Engineer: The target is a bacterial HPt domain-containing protein, with this sequence: MTLHKPVLPVDLVMKVESALRAAGVESSLSRQAQGELEALREAYTAELPQQLAGIALAVHQLRVAPSSAALRGVVRRCAHRVAGTAGSFGYDDIGDACARIEQGVLSLAHDEGSGWREIEEAASRIAAFTSSGRAAAV

The binder is a nanobody, numbered sequentially along its chain, and it starts as: QVQLQESGGGLVQAGGSLRLSCAASGSTFSIKVMGWYRQAPGKQRELVAVIFSFGPAYADSVKGRFTISRDNAKNTVYLQMDSLRPEDTAVYYCNALTAASGYELYWGQGTQVTVSS

Here is the predicted structure of the unmutated complex.
């Protein structure tokens, strides 16, 4: 089963819409579900740059205080949220980068130098994605 | 470009309360994160609390006793410290992380908090 990660509201709405269409239901309910899906997609896309900027800020703070379990928790939690959602909206590369940040933070908790290399490399990929026209503004 | 000024430190009995303030001046619109760190004699500087746009985070040792808040109109971050313990004795530093063309970290000069038993 492909549901090891939390099922998000958008994933649930997509499954319901797909089931209604497969059953041949061409109703106002199916149309309403499609409208809800578009609204969720728009909200996610509008929030994604801010979420990625937040991860970058948290990584930078962690660099200053790398022994802080609290900051490791912030980075891990923020990266996990994006890693668990981005693929549903077509941002697989971003999701993968955030998953690598999450893993790097776990390695960092074990005093592994490779944890930082992985965090920095993945954060750089996120910055490159968000920097198509916006890097100087953030 | 950003200057930070802490205030509110002092001597307090165990179980008491203090409220620290840190006023930012200068290019404050670029401040994205503010926080409080502390350093006790002979120890490394440690995170106490930090506040992002999406919320705060706390060191385990202060969770439930300390509250960080930010007043954006005054460019000021606060640390409300309740149920103080002698172990909280330290110099408390405010910091700010700015993001414009790059990331810059600024520190205040620190304020002494002493908790007597």
């Amino acid at each position: 089963m492909t549901l090891h990660k939390p099922v998000l509201p958008v994933d649930l709405v997509m499954k319901v819409e797909s089931a209604l269409r497969a059953a041949g239901v061409e109703s106002s309910l199916s149309r309403q579900a499609q409208g809800e899906l578009e609204a969720l997609r728009e909200a996610y896309t509008a929030e994604l740059p801010q979420q990625l900027a937040g991860i970058a800020l948290a990584v930078h703070q962690l660099r200053v205080a790398p022994s802080s379990a609290a900051l490791r928790g912030v980075v891990r939690r923020c990266a996990h949220r994006v890693a668990g959602t981005a693929g549903s909206f077509g941002y697989d590369d971003i999701g993968d980068a955030c998953a690598r940040i999450e893993q790097g933070v776990l390695s960092l908790a074990h005093d592994e130098g490779s944890g930082w290399r992985e965090i920095e490399e993945a954060a750089s990929r996120i910055a490159a994605f968000t920097s198509s026209g916006r890097a100087a503004a953030v | 470009q950003v200057q930070l000024q802490e205030s509110g430190g002092g001597l307090v009995q165990a179980g008491g309360s203090l409220r620290l303030s840190c006023a930012a001046s200068g290019s404050t619109f670029s401040i994205k994160v503010m926080g409080w760190y502390r350093q006790a004699p002979g120890k490394q500087r440690e995170l106490v609390a930090v506040i992002f746009s999406f919320g705060p985070a706390y060191a385990d040792s202060v969770k439930g006793r300390f509250t960080i808040s930010r007043d954006n109109a005054k460019n000021t971050v606060y640390l409300q410290m309740d149920s103080l313990r002698p172990e909280d004795t330290a110099v408390y530093y405010c910091n700010a992380l700015t993001a414009a063309s790059g990331y810059e970290l600024y520190w205040g000069q620190g304020t002494q908090v002493t908790v007597s038993s």

Analyst: All the structures and shifts in binding here are computed predictions, not experimental observations.

Engineer: What happens with F52D, in the binder's CDR2?

Analyst: The modelled interaction gets much weaker. In the parent, the Phe52 ring lies against the target's Leu57, Ala58, Leu71 and Val74, a nonpolar patch of helix surface. The mutant has no reliable predicted binding arrangement. A small, charged aspartate probably cannot cover that patch and would be costly to bury there.

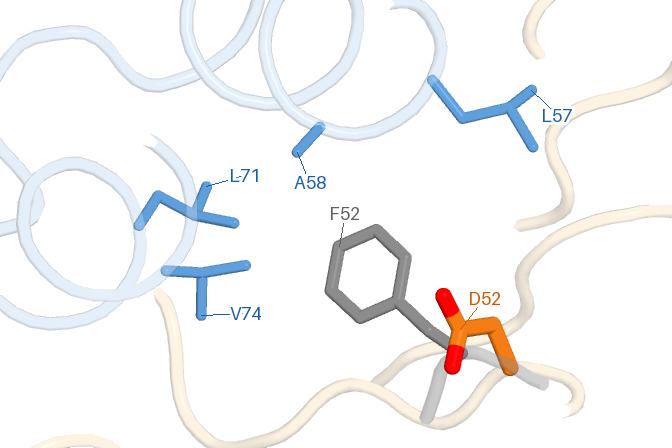
F52D is laid onto the parent's pose beside target Leu57, Ala58, Leu71 and Val74, with the old side chain gray, the new one orange and target residues blue. Only one of the repeated predictions is pictured each time, with dashes for its possible hydrogen bonds; some don't hold up in repeat predictions, and the text doesn't count them.

Engineer: And V33T, in CDR1?

Analyst: That is a large predicted gain, and this mutant becomes the parent. Val33 rests against the target's Leu57 and Gln61. Threonine has nearly the same shape and keeps the Leu57 contact, while its hydroxyl hydrogen-bonds to Gln61, which likely suits that polar amide better than a methyl does.

Elsewhere, binder Tyr37 gains a hydrogen bond to the target's Gln61 backbone and a contact with its Ala65. Binder Tyr103 reaches target Ala56, while binder Leu105 slips back from target Val64.

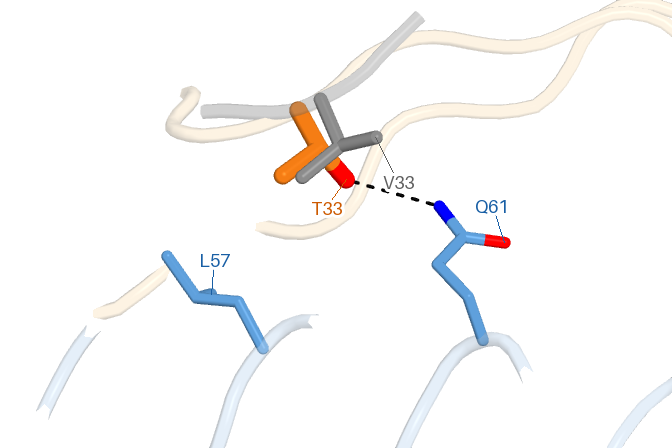
V33T is shown with target Leu57 and Gln61.

Engineer: How does A59L, in CDR2, compare with that parent?

Analyst: It underperforms badly in silico. Ala59 only grazes the target's Ala70, yet with leucine there the complex can no longer be placed with confidence. So faint a contact does not explain a loss of this size.

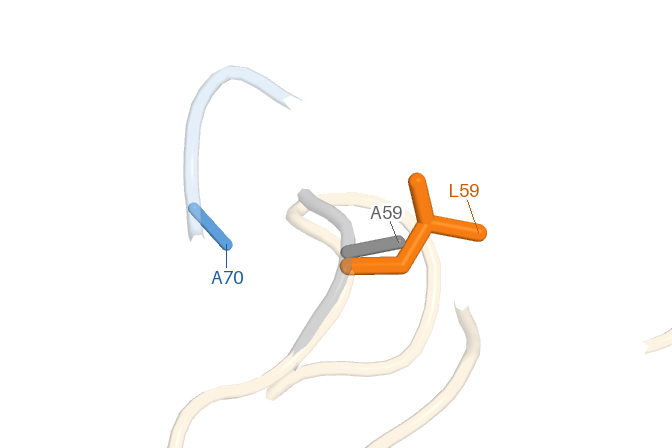
A59L is shown with target Ala70.

Engineer: What about Y103T, in CDR3?

Analyst: The predicted loss is large. Tyr103 stretches across the target's Ala56, Leu57 and His60, whereas threonine touches only His60. It retains a hydroxyl, but seems too short to replace the broad face of the ring.

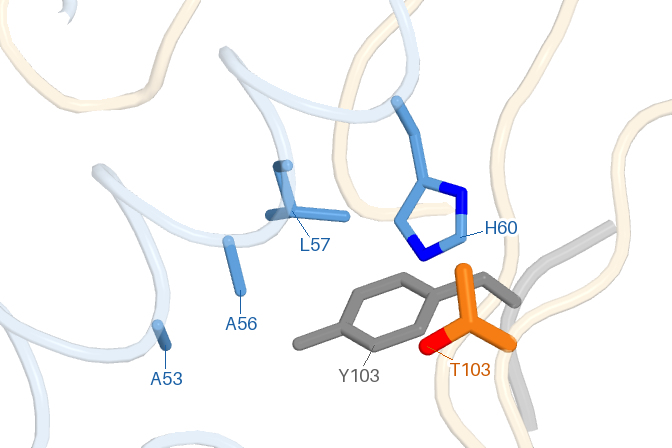
Y103T is shown with target Ala53, Ala56, Leu57 and His60.

Engineer: What does N95Q do, at the base of CDR3?

Analyst: It makes the modelled interaction weaker. Both asparagine and glutamine hydrogen-bond to the target's Gln61, so the differences lie around them. Binder Leu97 and Leu105 pick up contacts with target Gln61 and Val64, respectively. However, binder Tyr37 loses its bond to the Gln61 backbone, and binder Tyr103 leaves target Ala56. The extra methylene may nudge the neighbors into a poorer fit.

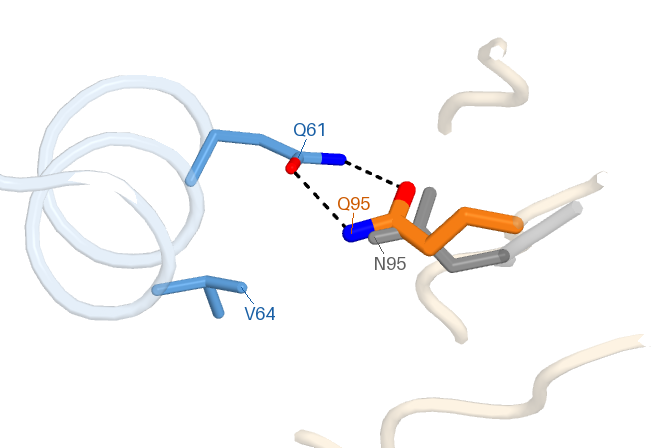
N95Q is shown with target Gln61 and Val64.

Engineer: How does Y103L fare?

Analyst: This mutant falls far short of the parent in silico. Leucine keeps the tyrosine's contacts with target Ala56 and His60 but misses Leu57, just as threonine does. Being hydrophobic is apparently not enough here, and the ring's reach and flat shape may be what counts.

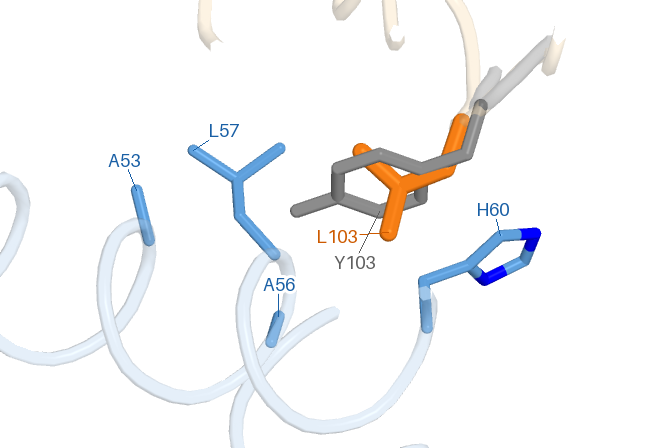
Y103L is shown with target Ala53, Ala56, Leu57 and His60.

Engineer: And L105R, further along CDR3?

Analyst: The modelled interaction weakens sharply. The parent's Leu105 just brushes the target's Val64. Arginine makes fuller contact with it and hydrogen-bonds to the backbone of target His60. Meanwhile, binder Thr33 loses target Leu57, and binder Tyr37 loses target Ala65. Accommodating the long, charged side chain may cost more across the interface than the new bond returns.

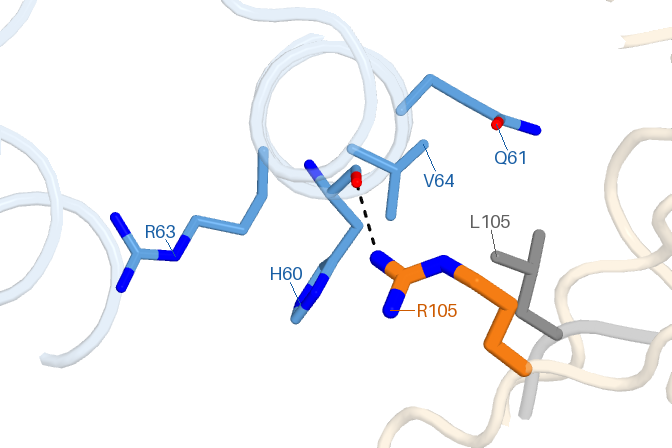
L105R is shown with target His60, Gln61, Arg63 and Val64.

Engineer: What about L105H?

Analyst: It outperforms the parent in silico and takes its place. Where leucine hardly meets the target, histidine hydrogen-bonds to the target's His60 backbone and nestles against its Gln61 and Val64. Binder Leu97 also gains contact with Gln61, although binder Tyr37 gives up its bond to that residue's backbone.

Arginine bonds to the His60 backbone too, so that alone cannot account for the gain. The compact, largely uncharged ring probably supplies the bond while letting binder Thr33 and Tyr37 keep their nonpolar contacts.

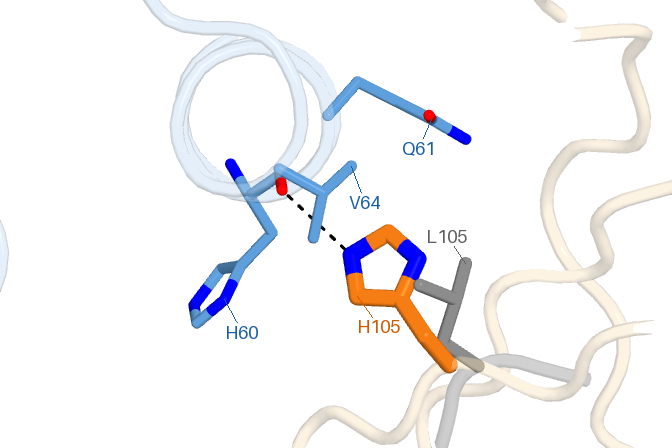
L105H is shown with target His60, Gln61 and Val64.

Engineer: With Thr33 and His105 in the binder, what does Y103N do?

Analyst: It brings a large predicted loss. Asparagine touches the target's His60 and adds a hydrogen bond to it, but abandons the tyrosine's contacts with target Ala56 and Leu57. Threonine, leucine and asparagine all miss Leu57, which suggests that spanning this stretch of helix matters more than a local polar bond.

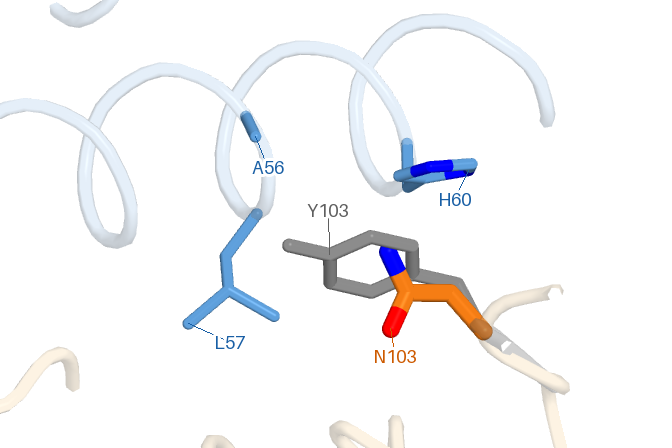
Y103N is shown with target Ala56, Leu57 and His60.

Engineer: How about S101G, in the middle of CDR3?

Analyst: The modelled interaction stays about the same, so the parent is kept. Neither serine nor glycine makes lasting contact with the target. A hydrogen bond appears between the binder's framework Arg45 and the backbone of target Val64, but with no evident benefit.

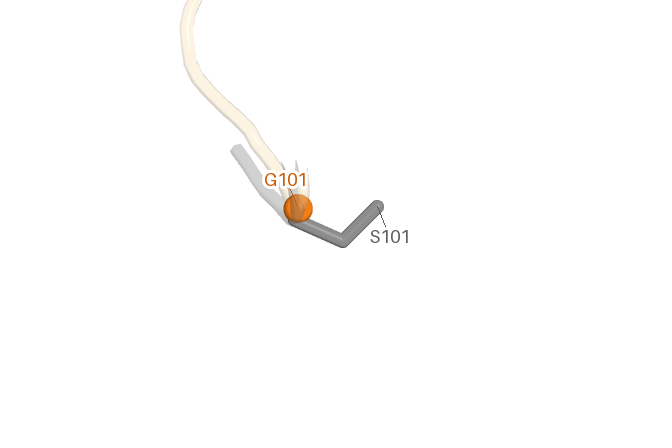
S101G is shown, with no target residue close enough to be drawn.

Engineer: What comes of L97V, also in CDR3?

Analyst: A much weaker modelled interaction. Leu97 sits against the target's Leu57, His60 and Gln61, and the shorter valine reaches only Leu57. Binder Thr33 also loses its hydrogen bond to Gln61, and binder Tyr37 loses target Ala65. Binder His105 now leans on His60 but no longer bonds to its backbone. Leucine thus appears to support the polar contacts around it as well as making its own.

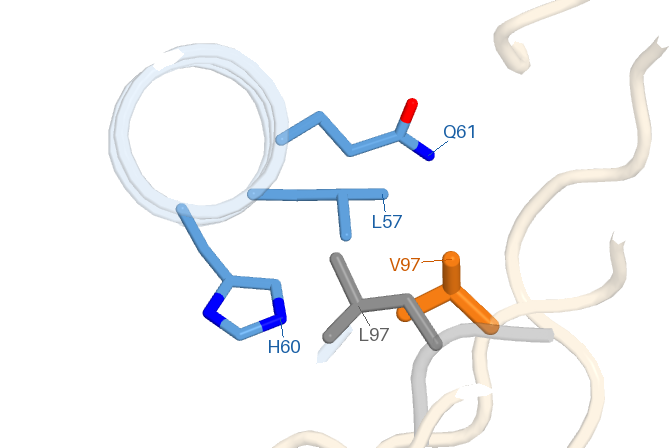
L97V is shown with target Leu57, His60 and Gln61.

Engineer: And A100S, in the same loop?

Analyst: There is no real predicted gain or loss, and the parent stays. Neither alanine nor serine engages the target consistently, so the added hydroxyl has no steady partner there.

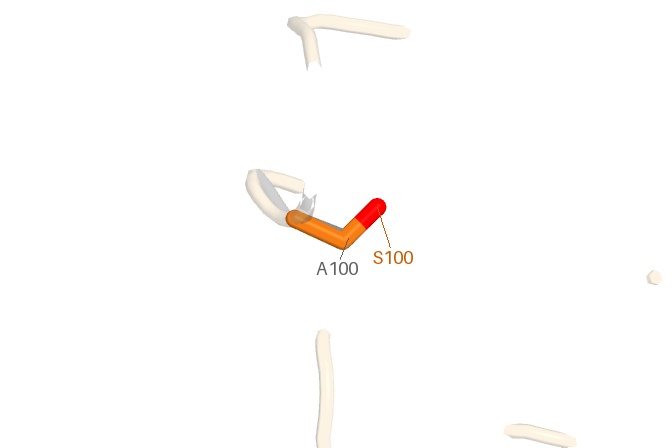
A100S is shown, with no target residue near enough to appear.

Engineer: What happens with L97I?

Analyst: The mutant heavily underperforms in silico. Isoleucine touches the same target residues as leucine: Leu57, His60 and Gln61. Yet binder Thr33 again loses its hydrogen bond to Gln61, and binder His105 comes away from target Gln61 and Val64. Isoleucine and valine both branch right next to the backbone, and that shape may unsettle the neighbors even when the volume matches leucine's.

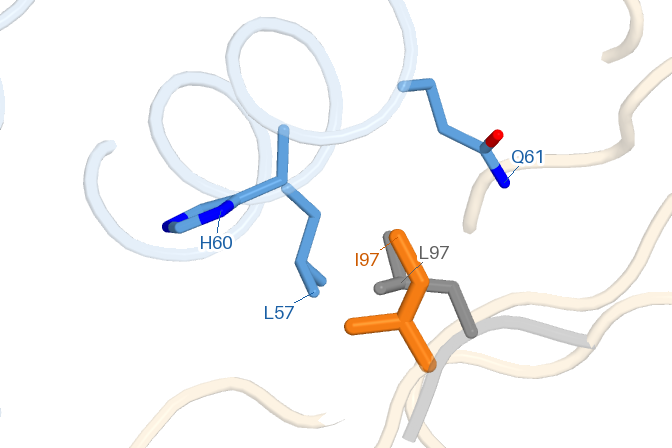
L97I is shown with target Leu57, His60 and Gln61.

Engineer: How does F54Y do, in CDR2?

Analyst: It is level with the parent in silico and is not carried forward. Tyrosine preserves the phenylalanine's contacts with target Gly54, Val74 and Cys78, and adds a hydrogen bond to the Gly54 backbone. That bond may only repay the cost of taking the hydroxyl out of water.

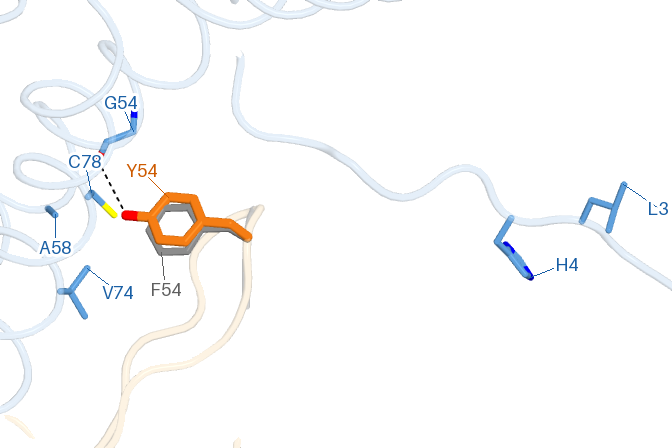
F54Y is shown with target residues including Gly54, Ala58, Val74 and Cys78.

Engineer: And N95D?

Analyst: Predicted binding is essentially unchanged, so Asn95 remains. Aspartate hydrogen-bonds to the target's Gln61 as asparagine does. Since the two are alike in size and the longer glutamine underperforms, length seems to matter more than charge at this position.

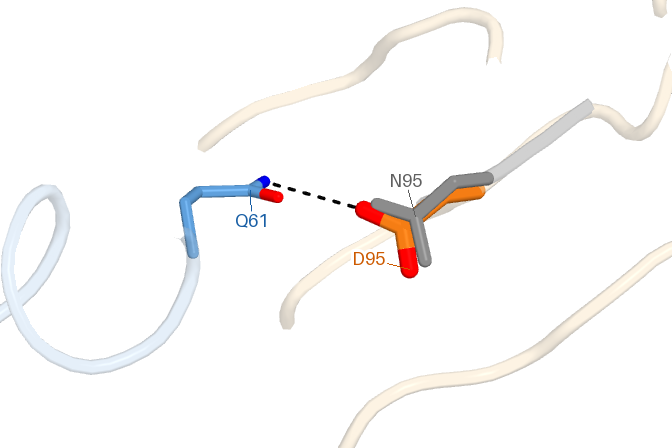
N95D is shown with target Gln61.

Engineer: What does A59H do?

Analyst: It leaves the modelled interaction about as strong as before, and the parent is retained. Histidine, like alanine, only skims the target's Ala70. Bulk alone is therefore an unlikely reason for the predicted loss with leucine, though that mutant comes from an earlier parent. The contacts leave the difference unexplained.

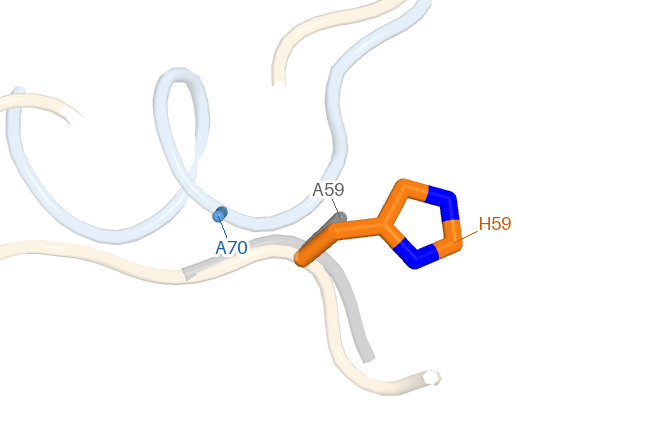
A59H is shown with target Ala70.

Engineer: What about F54I?

Analyst: The mutant roughly matches the parent in silico, so Phe54 stays. Isoleucine loses the ring's contact with target Gly54 and has only a light touch on target Val74 and Cys78. With neither an added hydrogen bond nor reduced contact making much difference, this position probably contributes little that depends on its exact side chain.

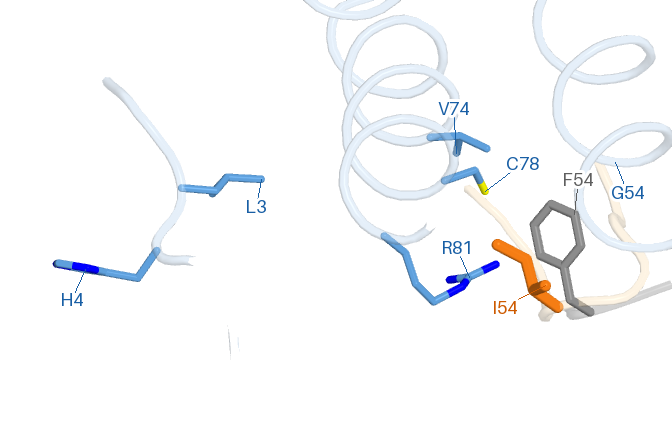
F54I is shown with target residues including Gly54, Val74, Cys78 and Arg81.

Engineer: And F52M?

Analyst: That is a predicted loss. Phe52 in this parent meets the target's Leu57, Ala58, Gln61, Leu71 and Val74. Methionine holds on to Ala58, Leu71 and Val74 but lets go of Leu57 and Gln61, and binder Val50 loses Gln61 as well. A flexible nonpolar chain seems to suit the patch better than aspartate does, without filling it as a rigid ring can.

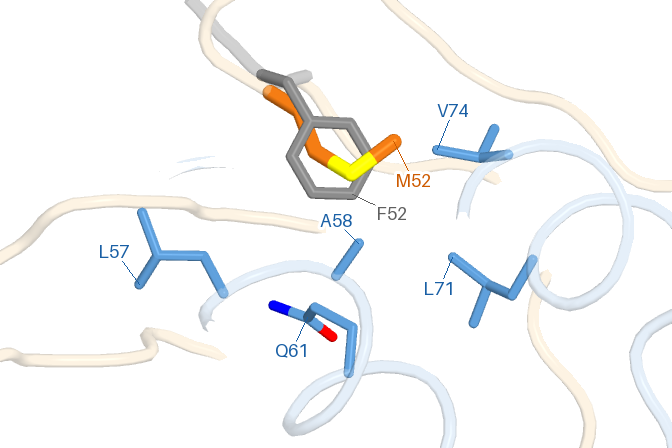
F52M is shown with target Leu57, Ala58, Gln61, Leu71 and Val74.

Engineer: Which design comes out best overall?

Analyst: The one carrying V33T and L105H, which far outperforms the starting nanobody in silico and has a confidently predicted interface. Its sequence is: QVQLQESGGGLVQAGGSLRLSCAASGSTFSIKTMGWYRQAPGKQRELVAVIFSFGPAYADSVKGRFTISRDNAKNTVYLQMDSLRPEDTAVYYCNALTAASGYEHYWGQGTQVTVSS

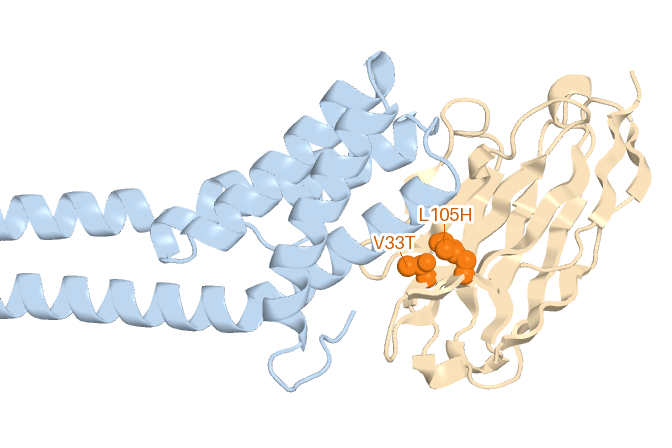
The whole final complex is shown with the target pale blue, the binder pale orange and the side chains changed by V33T and L105H as orange spheres.

Engineer: So what does this target want from a binder?

Analyst: The predictions favor close nonpolar cover around the target's Leu57, together with compact hydrogen-bonding partners around its Gln61. The cover comes from binder Phe52, whose ring extends to target Leu71 and Val74, and from binder Tyr103, which spans target Ala56, Leu57 and His60. Binder position 97 favors leucine over either valine or isoleucine.

For polar contacts, they favor threonine at binder position 33 and a short asparagine or aspartate at 95, which join framework Tyr37 in bonding to target Gln61. At binder position 105 they favor histidine, which bonds to the target's His60 backbone and lies against its Val64. Binder positions 54, 100 and 101 tolerate the changes tried, without a predicted gain.

The models argue against replacing the binder's rings at 52 and 103 with smaller or nonaromatic side chains, and against glutamine at 95, arginine at 105 and leucine at 59. They favor a new hydrogen bond when it comes with the surrounding nonpolar contacts intact, above all those with the target's Leu57.